Scientist: Which surface of bovine adrenodoxin does this antibody Fv cover? Here are the starting sequences.

Target: SSSEDKITVHFINRDGETLTTKGKIGDSLLDVVVQNNLDIDGFGACEGTLACSTCHLIFEQHIFEKLEAITDEENDMLDLAYGLTDRSRLGCQICLTKAMDNMTVRVPDAVSDARESIDMGMNSSKIE

Binder: VH: QVQLQESGPGLVKPSQTLSLTCSFSGFSLSILGMAIGWIRQPSGKGLEWLAYILYRDRTRYNPSLKSRLTISKDTSKNQVSLKITSVTAADTAVYFCARSVGGNLDYWGQGTLVTVSS VL: DIQMTQSTSSLSASVGDRVTITCRASQRISKFLAWYQQKPGKAVKLLIYYSSYLLSGVPSRFSGSGSGTDYTLTISSLQQEDFATYFCQQVYQFPLTFGQGTKLEIK

The predicted pose of the binder on its target:
Amino acid sequence: SSSEDKITVHFINRDGETLTTKGKIGDSLLDVVVQNNLDIDGFGACEGTLACSTCHLIFEQHIFEKLEAITDEENDMLDLAYGLTDRSRLGCQICLTKAMDNMTVRVPDAVSDARESIDMGMNSSKIE
Amino acid sequence: QVQLQESGPGLVKPSQTLSLTCSFSGFSLSILGMAIGWIRQPSGKGLEWLAYILYRDRTRYNPSLKSRLTISKDTSKNQVSLKITSVTAADTAVYFCARSVGGNLDYWGQGTLVTVSS
Amino acid sequence: DIQMTQSTSSLSASVGDRVTITCRASQRISKFLAWYQQKPGKAVKLLIYYSSYLLSGVPSRFSGSGSGTDYTLTISSLQQEDFATYFCQQVYQFPLTFGQGTKLEIK
């Protein structure tokens, strides 16, 4: 049935609100945001073409460790991401699997994350 | 205190290789998202981004000059070097190094003038 | 490549005036824009990042705004020390590009 091919994903938005939705296995996380009209301002501005970093998401460690290997092209775009962490990927490059059911991903607060990125060299211990 | 200082040859003859060094202190390039960039400004003109080196030795170059640029770092000396091959009078400019966080250049050196002249 | 255009190359104003400098991107840059101040003989200073956020230590008379392709830097009450050239820069995608600069002359 259609419920067997869908999983639940929790997005922590920039303001701390959790947006809970369902996505089909095989859809990208960008597809999930767009298809469910999630209110995440500016997310996916390049529509998944790897021309921007606006679909930057921060994953739980146990999920991150099992993601497909990052490509050089994705890394190049992440170099411009504000709030980069060691668990960061571009959501347009990550497709849902069954193992991701009920995972939580965090949307970096572009405003707060930009300030944290600017201050990183002064207070590096405070970056997530 | 974050500080950056450029050093260069002052005068370079056409067709030679221009070598620049950025000495920095007060931060580490091993921090995620931290980078050093090179920017130049010809006299009375705008700013042109040249190159970018970040942790894990990732490099980015301005495509209009990519074939002539090499950026490298020596973490033991806290230095970043830029080489520009086959220089012409068009390469005459003030050269800056700057720290980059997410592409934003939050600390700049004072700049060093390089003149390409026979 | 994203072209950044500052349509005004030079601007004259008096101390105390409100001054606005504009910057236009050739495509949407989603507020990934920085503003810089350059004075003769001094290091370039970052003023504003992410379109509107002041770097620590920048006077509060400076503000930034904009979205999409159109961005502004505003100085609410011009001071003598604000005589400088101001550049915008997009930090949305490589290659990173700057506007050509707006020279602010105080009279």

Colleague: An acidic helix spanning Asp72 to Leu80, nearby loops carrying Cys52 and Tyr82, and the helix around Ala114. All structures and binding effects here are computed, not measured. Numbering is sequential along each chain; H: and L: mark the binder's heavy and light chains, and unprefixed residues are the target's.

Scientist: I need something at least as good as the start. Does H:R58H/L:L55Y clear that bar?

Colleague: No, its predicted binding probably falls short. The substitutions lie in CDR-H2 and CDR-L2, but neither design docks reliably, so contacts cannot explain why.

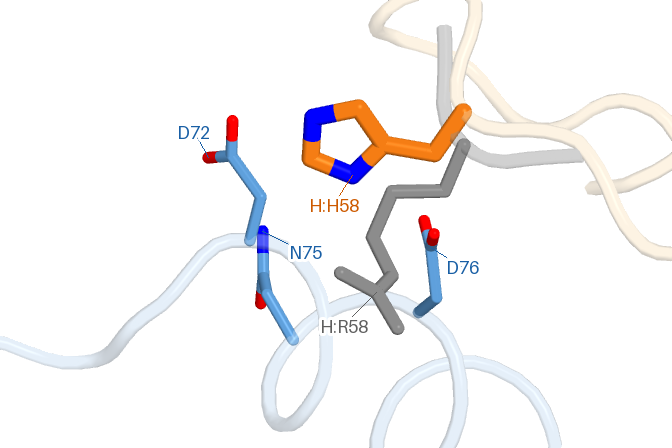
H:R58H near Asp72, Asn75 and Asp76, with the old binder overlaid on the new pose (old side chain gray, new orange, target blue). Each close-up shows one of several predicted models, with close polar atoms joined by dashes; some don't hold up in repeat predictions, and the text doesn't count them.

Scientist: With H:L54Y/L:Y92F, would binding suffer?

Colleague: No, it is predicted to improve. A definite pose emerges, with H:Tyr54 in CDR-H2 against Asp79 and L:Phe92 in CDR-L3 against Cys52. Neither substitution can take sole credit, and both enter the baseline.

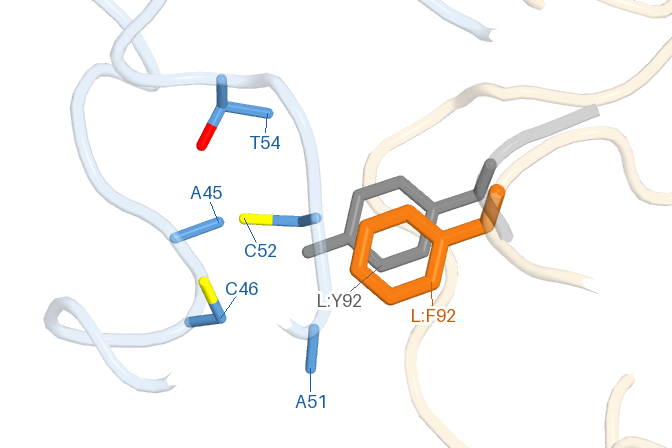
L:Y92F beside Ala51, Cys52 and Thr54.

Scientist: Is H:R60Q enhancing, neutral or detrimental?

Colleague: Probably detrimental, by prediction. Glutamine at this CDR-H2 position hydrogen-bonds to Asp76 but gives up arginine's salt bridge, and H:Arg58 loses its own to Asp79. Weaker charge pairing may be the cost.

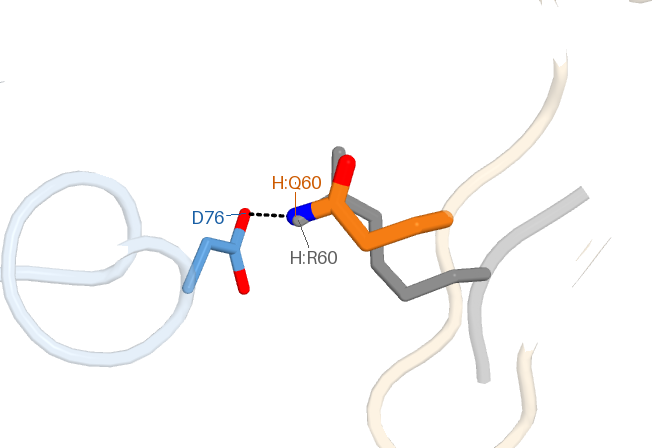
H:R60Q beside Asp76.

Scientist: Might H:Y54N bind more poorly?

Colleague: No, it is expected to bind far better. Tyrosine only rests against Asp79, whereas the smaller asparagine hydrogen-bonds to it, which plausibly suits a carboxylate. H:Arg56 also gains contacts with Asn75, though H:Arg58 lets go of Asn75 and Asp79. This becomes the baseline.

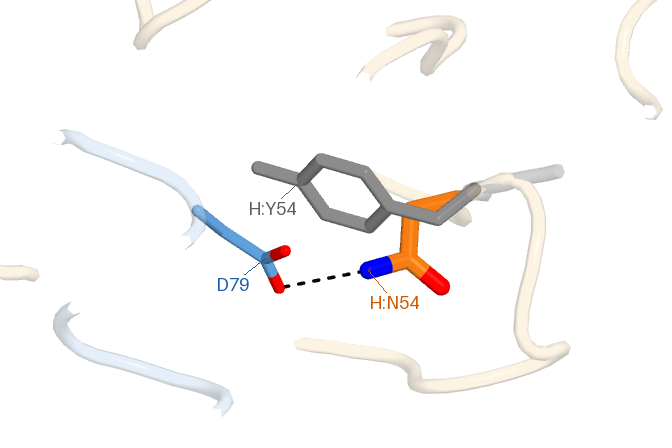
H:Y54N beside Asp79.

Scientist: I only have budget for improvements. Does L:F94W qualify?

Colleague: It qualifies; predicted binding goes up. This CDR-L3 position still packs against Leu80, and tryptophan's ring NH adds a hydrogen bond to the Asp76 backbone that phenylalanine cannot make. The substitution joins the baseline.

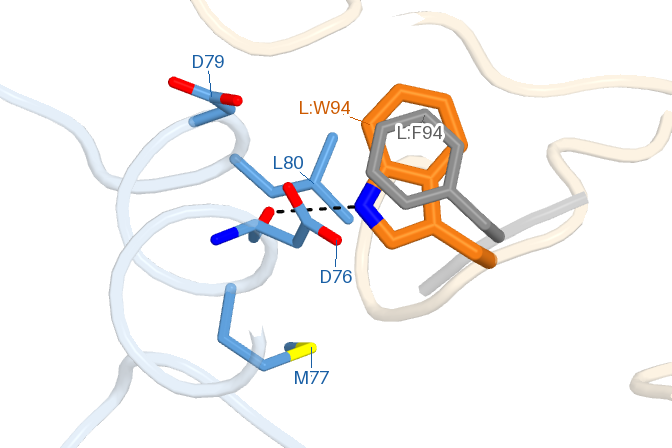
L:F94W beside Asp76 and Leu80.

Scientist: Does H:N54Y/L:F32Y at least match the baseline?

Colleague: No, it is predicted to fall short. L:Tyr32 in CDR-L1 meets Thr54 and Tyr82 just as phenylalanine does, but H:Tyr54 forfeits the Asp79 hydrogen bond, and the pose shifts. The heavy-chain reversal is the likelier cause, though this pair doesn't isolate it.

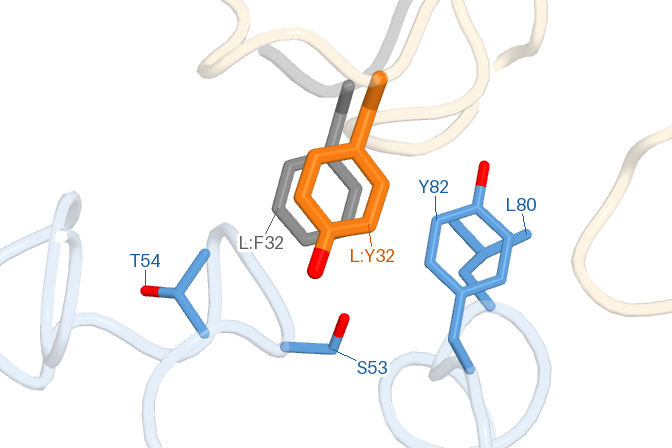
L:F32Y beside Thr54 and Tyr82.

Scientist: Would L:F32N hurt binding?

Colleague: Yes, modelled binding suffers. Phenylalanine lies against both Thr54 and Tyr82, while asparagine only grazes Thr54. The H:Arg58 salt bridge to Asp72 also goes. This patch seems to want a broad ring.

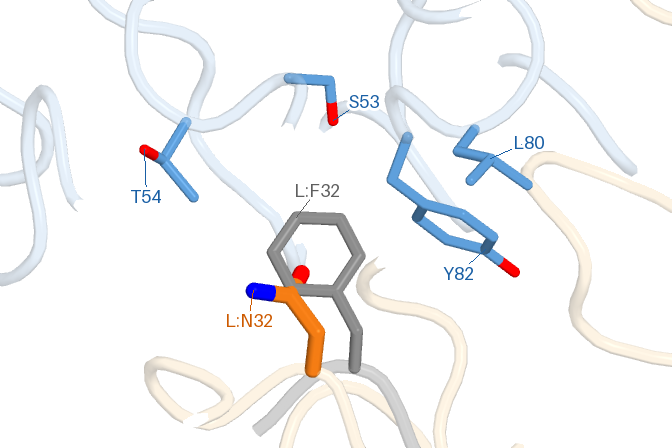
L:F32N beside Thr54 and Tyr82.

Scientist: How would you classify H:L32E?

Colleague: Strongly detrimental to predicted affinity. This CDR-H1 leucine sits against Leu84, Thr85 and Asp86. Glutamate bonds to the Asp86 backbone but loses Leu84 and brings two negative charges together. Repulsion from Asp86 may explain the accompanying change of pose.

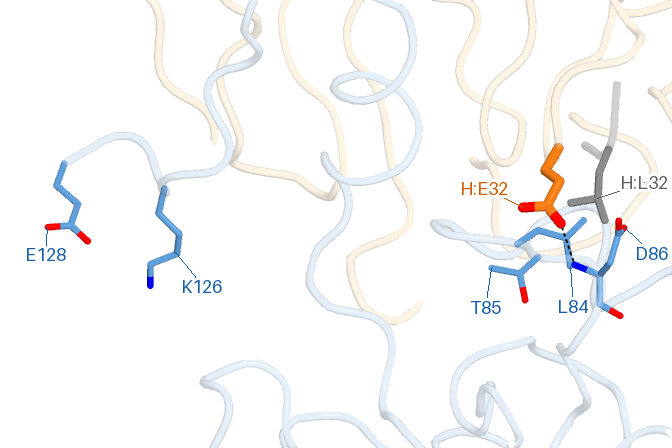
H:L32E beside Leu84, Thr85 and Asp86.

Scientist: Should I expect poorer binding from H:N54Y/H:G102S?

Colleague: No, similar binding is expected. Position H:54 again loses its Asp79 hydrogen bond. In CDR-H3, where glycine hardly reaches the target, serine bonds to the Ala81 backbone and meets Tyr82, perhaps compensating. The baseline stays.

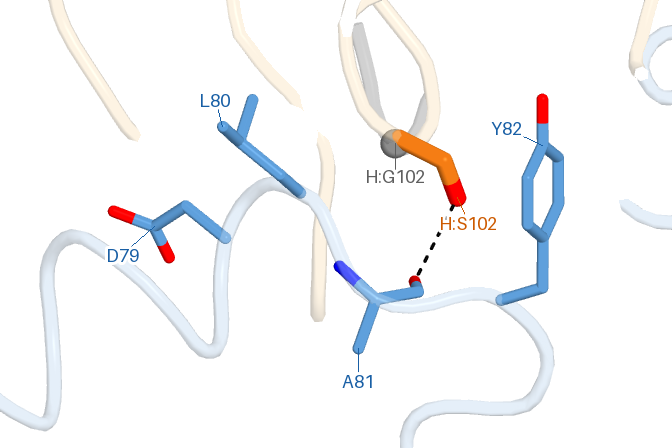
H:G102S beside Ala81 and Tyr82.

Scientist: Does H:M34L/H:G102N earn a place in my budget?

Colleague: It doesn't; computed binding is flat. In CDR-H1, leucine swaps methionine's faint touch on Gly121 for packing against Ile118. H:Asn102 bonds to the Ala81 backbone and contacts Tyr82. Losing the H:Arg56 salt bridge to Asp79 and the L:Tyr49 contact with Ala114 may offset these gains.

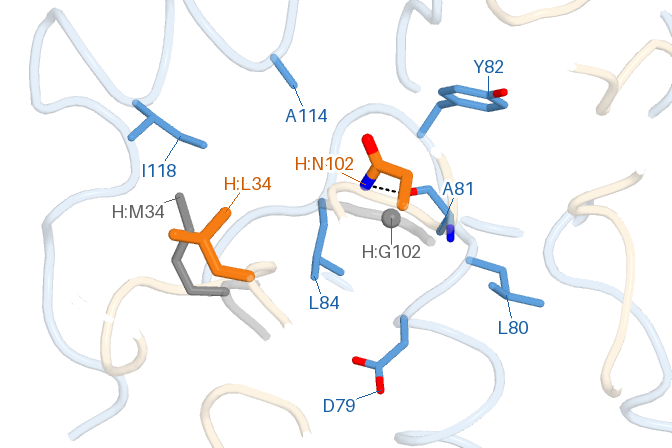
H:M34L/H:G102N with Ala81, Tyr82 and Ile118.

Scientist: Is H:S100A/H:G102N at least as good as the baseline?

Colleague: Yes, it is predicted to match it, without replacing it. Neither serine nor alanine at H:100 in CDR-H3 engages the target consistently. H:Asn102 makes the same new contacts, and the same two losses recur.

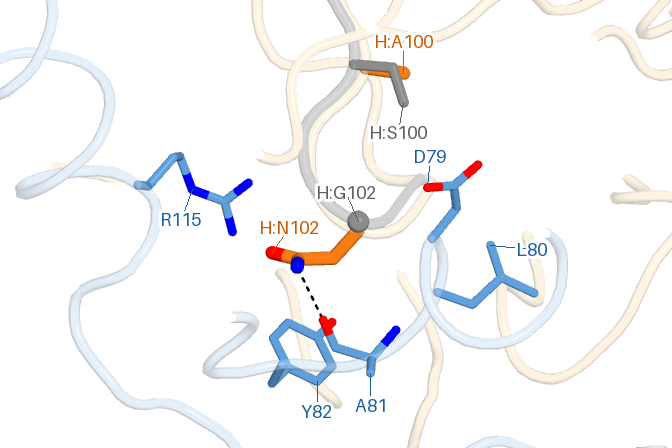
H:S100A/H:G102N with Ala81, Tyr82 and Arg115.

Scientist: Would binding suffer with H:R60I/L:W94Y?

Colleague: No, it is expected to hold steady. Isoleucine replaces the Asp76 salt bridge with packing, while tyrosine preserves both tryptophan's backbone hydrogen bond and its Leu80 contact. The charge at H:60 thus looks dispensable in this pairing. The baseline is unchanged.

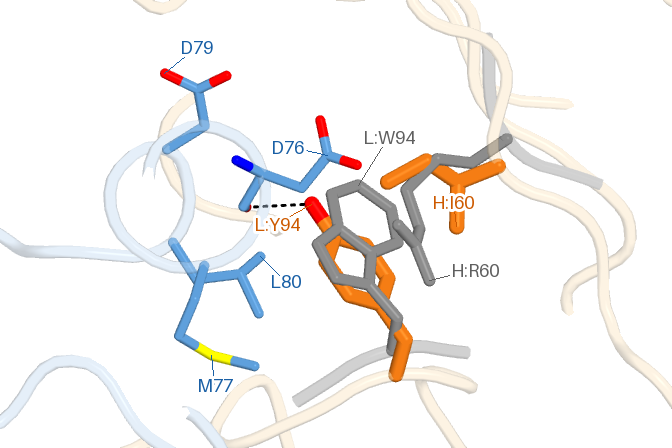
H:R60I/L:W94Y beside Asp76 and Leu80.

Scientist: And L:W94M: enhancing, neutral or detrimental?

Colleague: Severely detrimental in the prediction. Methionine still reaches Leu80 but cannot donate a hydrogen bond to the Asp76 backbone. The binder moves, and H:Arg58 loses Asp72. Together with phenylalanine and tyrosine, this suggests a preference for a ring bearing a donor.

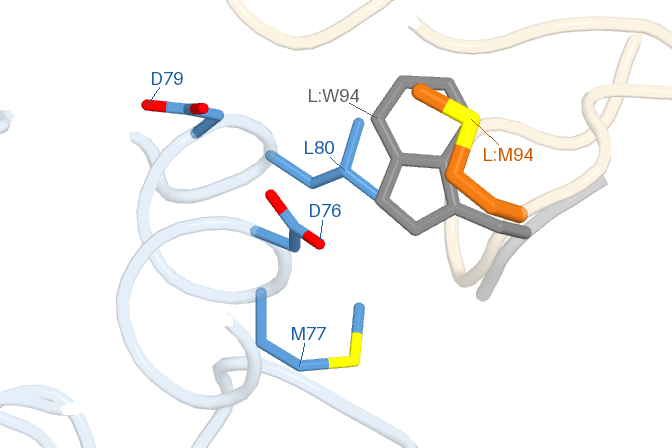
L:W94M beside Asp76 and Leu80.

Scientist: Might the H:R56Y mutant bind more weakly?

Colleague: No, modelled binding is similar. This CDR-H2 position gives up its Asn75 contacts and Asp79 salt bridge, and tyrosine leans on Ile127 instead. Either that compensates or the arginine contributes little. The baseline keeps arginine.

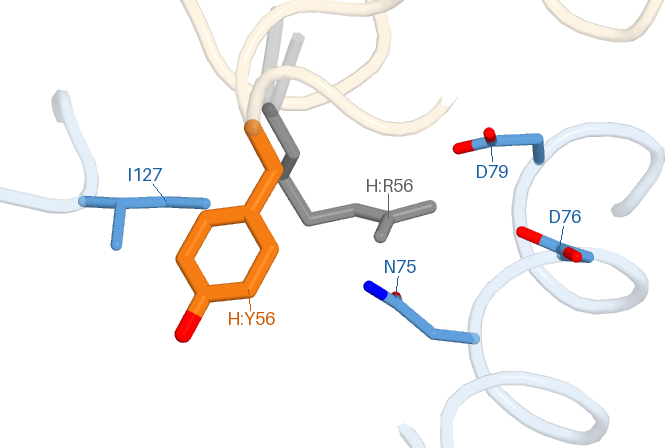
H:R56Y with Asn75, Asp79 and Ile127.

Scientist: Is L:Q93M worth funding as an improvement?

Colleague: It isn't; predicted binding goes down. This CDR-L3 glutamine hydrogen-bonds to the Ala51 backbone, whereas methionine merely brushes Ala51 and Leu80. Their sizes are similar, so the amide seems to matter.

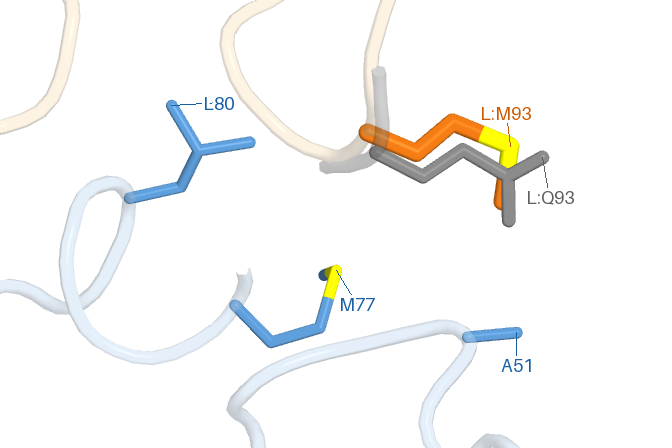
L:Q93M beside Ala51 and Leu80.

Scientist: Does H:G102N/L:S30A measure up to the baseline?

Colleague: Yes, predicted binding is level, so the baseline stands. Asparagine again engages Ala81 and Tyr82, while L:Tyr50 loses its hydrogen bond to Tyr82, possibly an even trade. At L:30 in CDR-L1, both serine and alanine only skim Ala45 and Thr54.

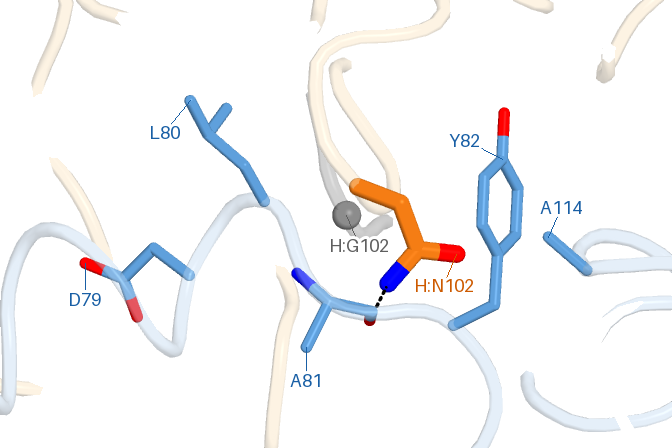
H:G102N beside Ala81 and Tyr82.

Scientist: Would H:R56S/H:G102I harm binding?

Colleague: Yes, it is predicted to suffer. Serine loses arginine's hold on Asn75 and Asp79. Isoleucine presses against Leu80, Ala81, Tyr82 and Leu84, and the pose changes. Crowding, the unreplaced arginine contacts, or both could be responsible.

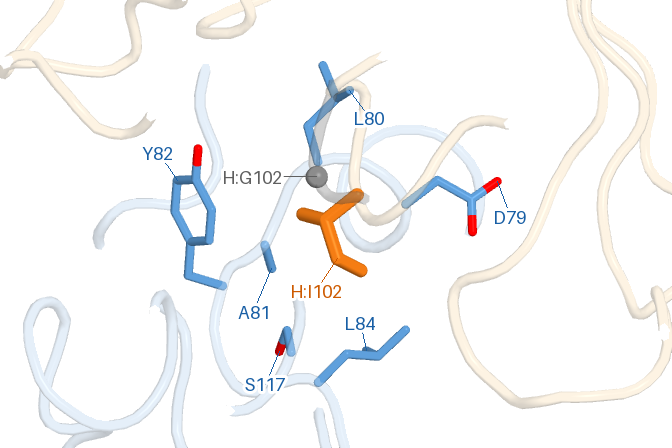
H:G102I beside Leu80, Ala81, Tyr82 and Leu84.

Scientist: Which design comes out best overall?

Colleague: The one carrying H:L54N/L:Y92F/L:F94W. It has a confidently modelled interface and is predicted to bind far better than the start.

Its sequence: VH: QVQLQESGPGLVKPSQTLSLTCSFSGFSLSILGMAIGWIRQPSGKGLEWLAYINYRDRTRYNPSLKSRLTISKDTSKNQVSLKITSVTAADTAVYFCARSVGGNLDYWGQGTLVTVSS VL: DIQMTQSTSSLSASVGDRVTITCRASQRISKFLAWYQQKPGKAVKLLIYYSSYLLSGVPSRFSGSGSGTDYTLTISSLQQEDFATYFCQQVFQWPLTFGQGTKLEIK

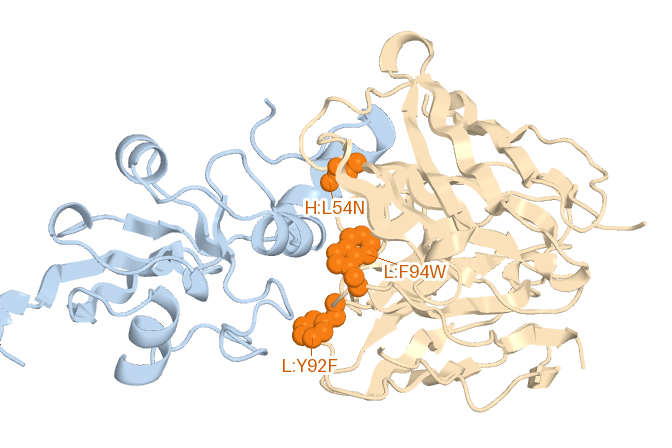
The final complex, with the target pale blue, the binder pale orange and side chains differing from the start as orange spheres.

Scientist: So what does this target want from a binder?

Colleague: Along the acidic helix, the predictions favor a compact hydrogen-bond donor, H:Asn54, facing Asp79. Arginines at H:56, H:58 and H:60 pair with the helix's aspartates, though H:56 and H:60 tolerate some replacements that keep target contact.

On the light chain, they favor an aromatic donor at L:94 for Leu80 and the Asp76 backbone, an amide at L:93 for the Ala51 backbone, and a ring at L:32 for Thr54 and Tyr82. L:Phe92 covers Cys52, and L:Tyr49 and L:Tyr50 meet Tyr82, but their separate contributions are untested.

They also favor keeping leucine at H:32 and avoiding negative charge there, next to Asp86. Avoid losing the rings at L:32 and L:94 or the amide at L:93, and be wary of bulk at H:102, where no mutant with added contacts improves predicted binding.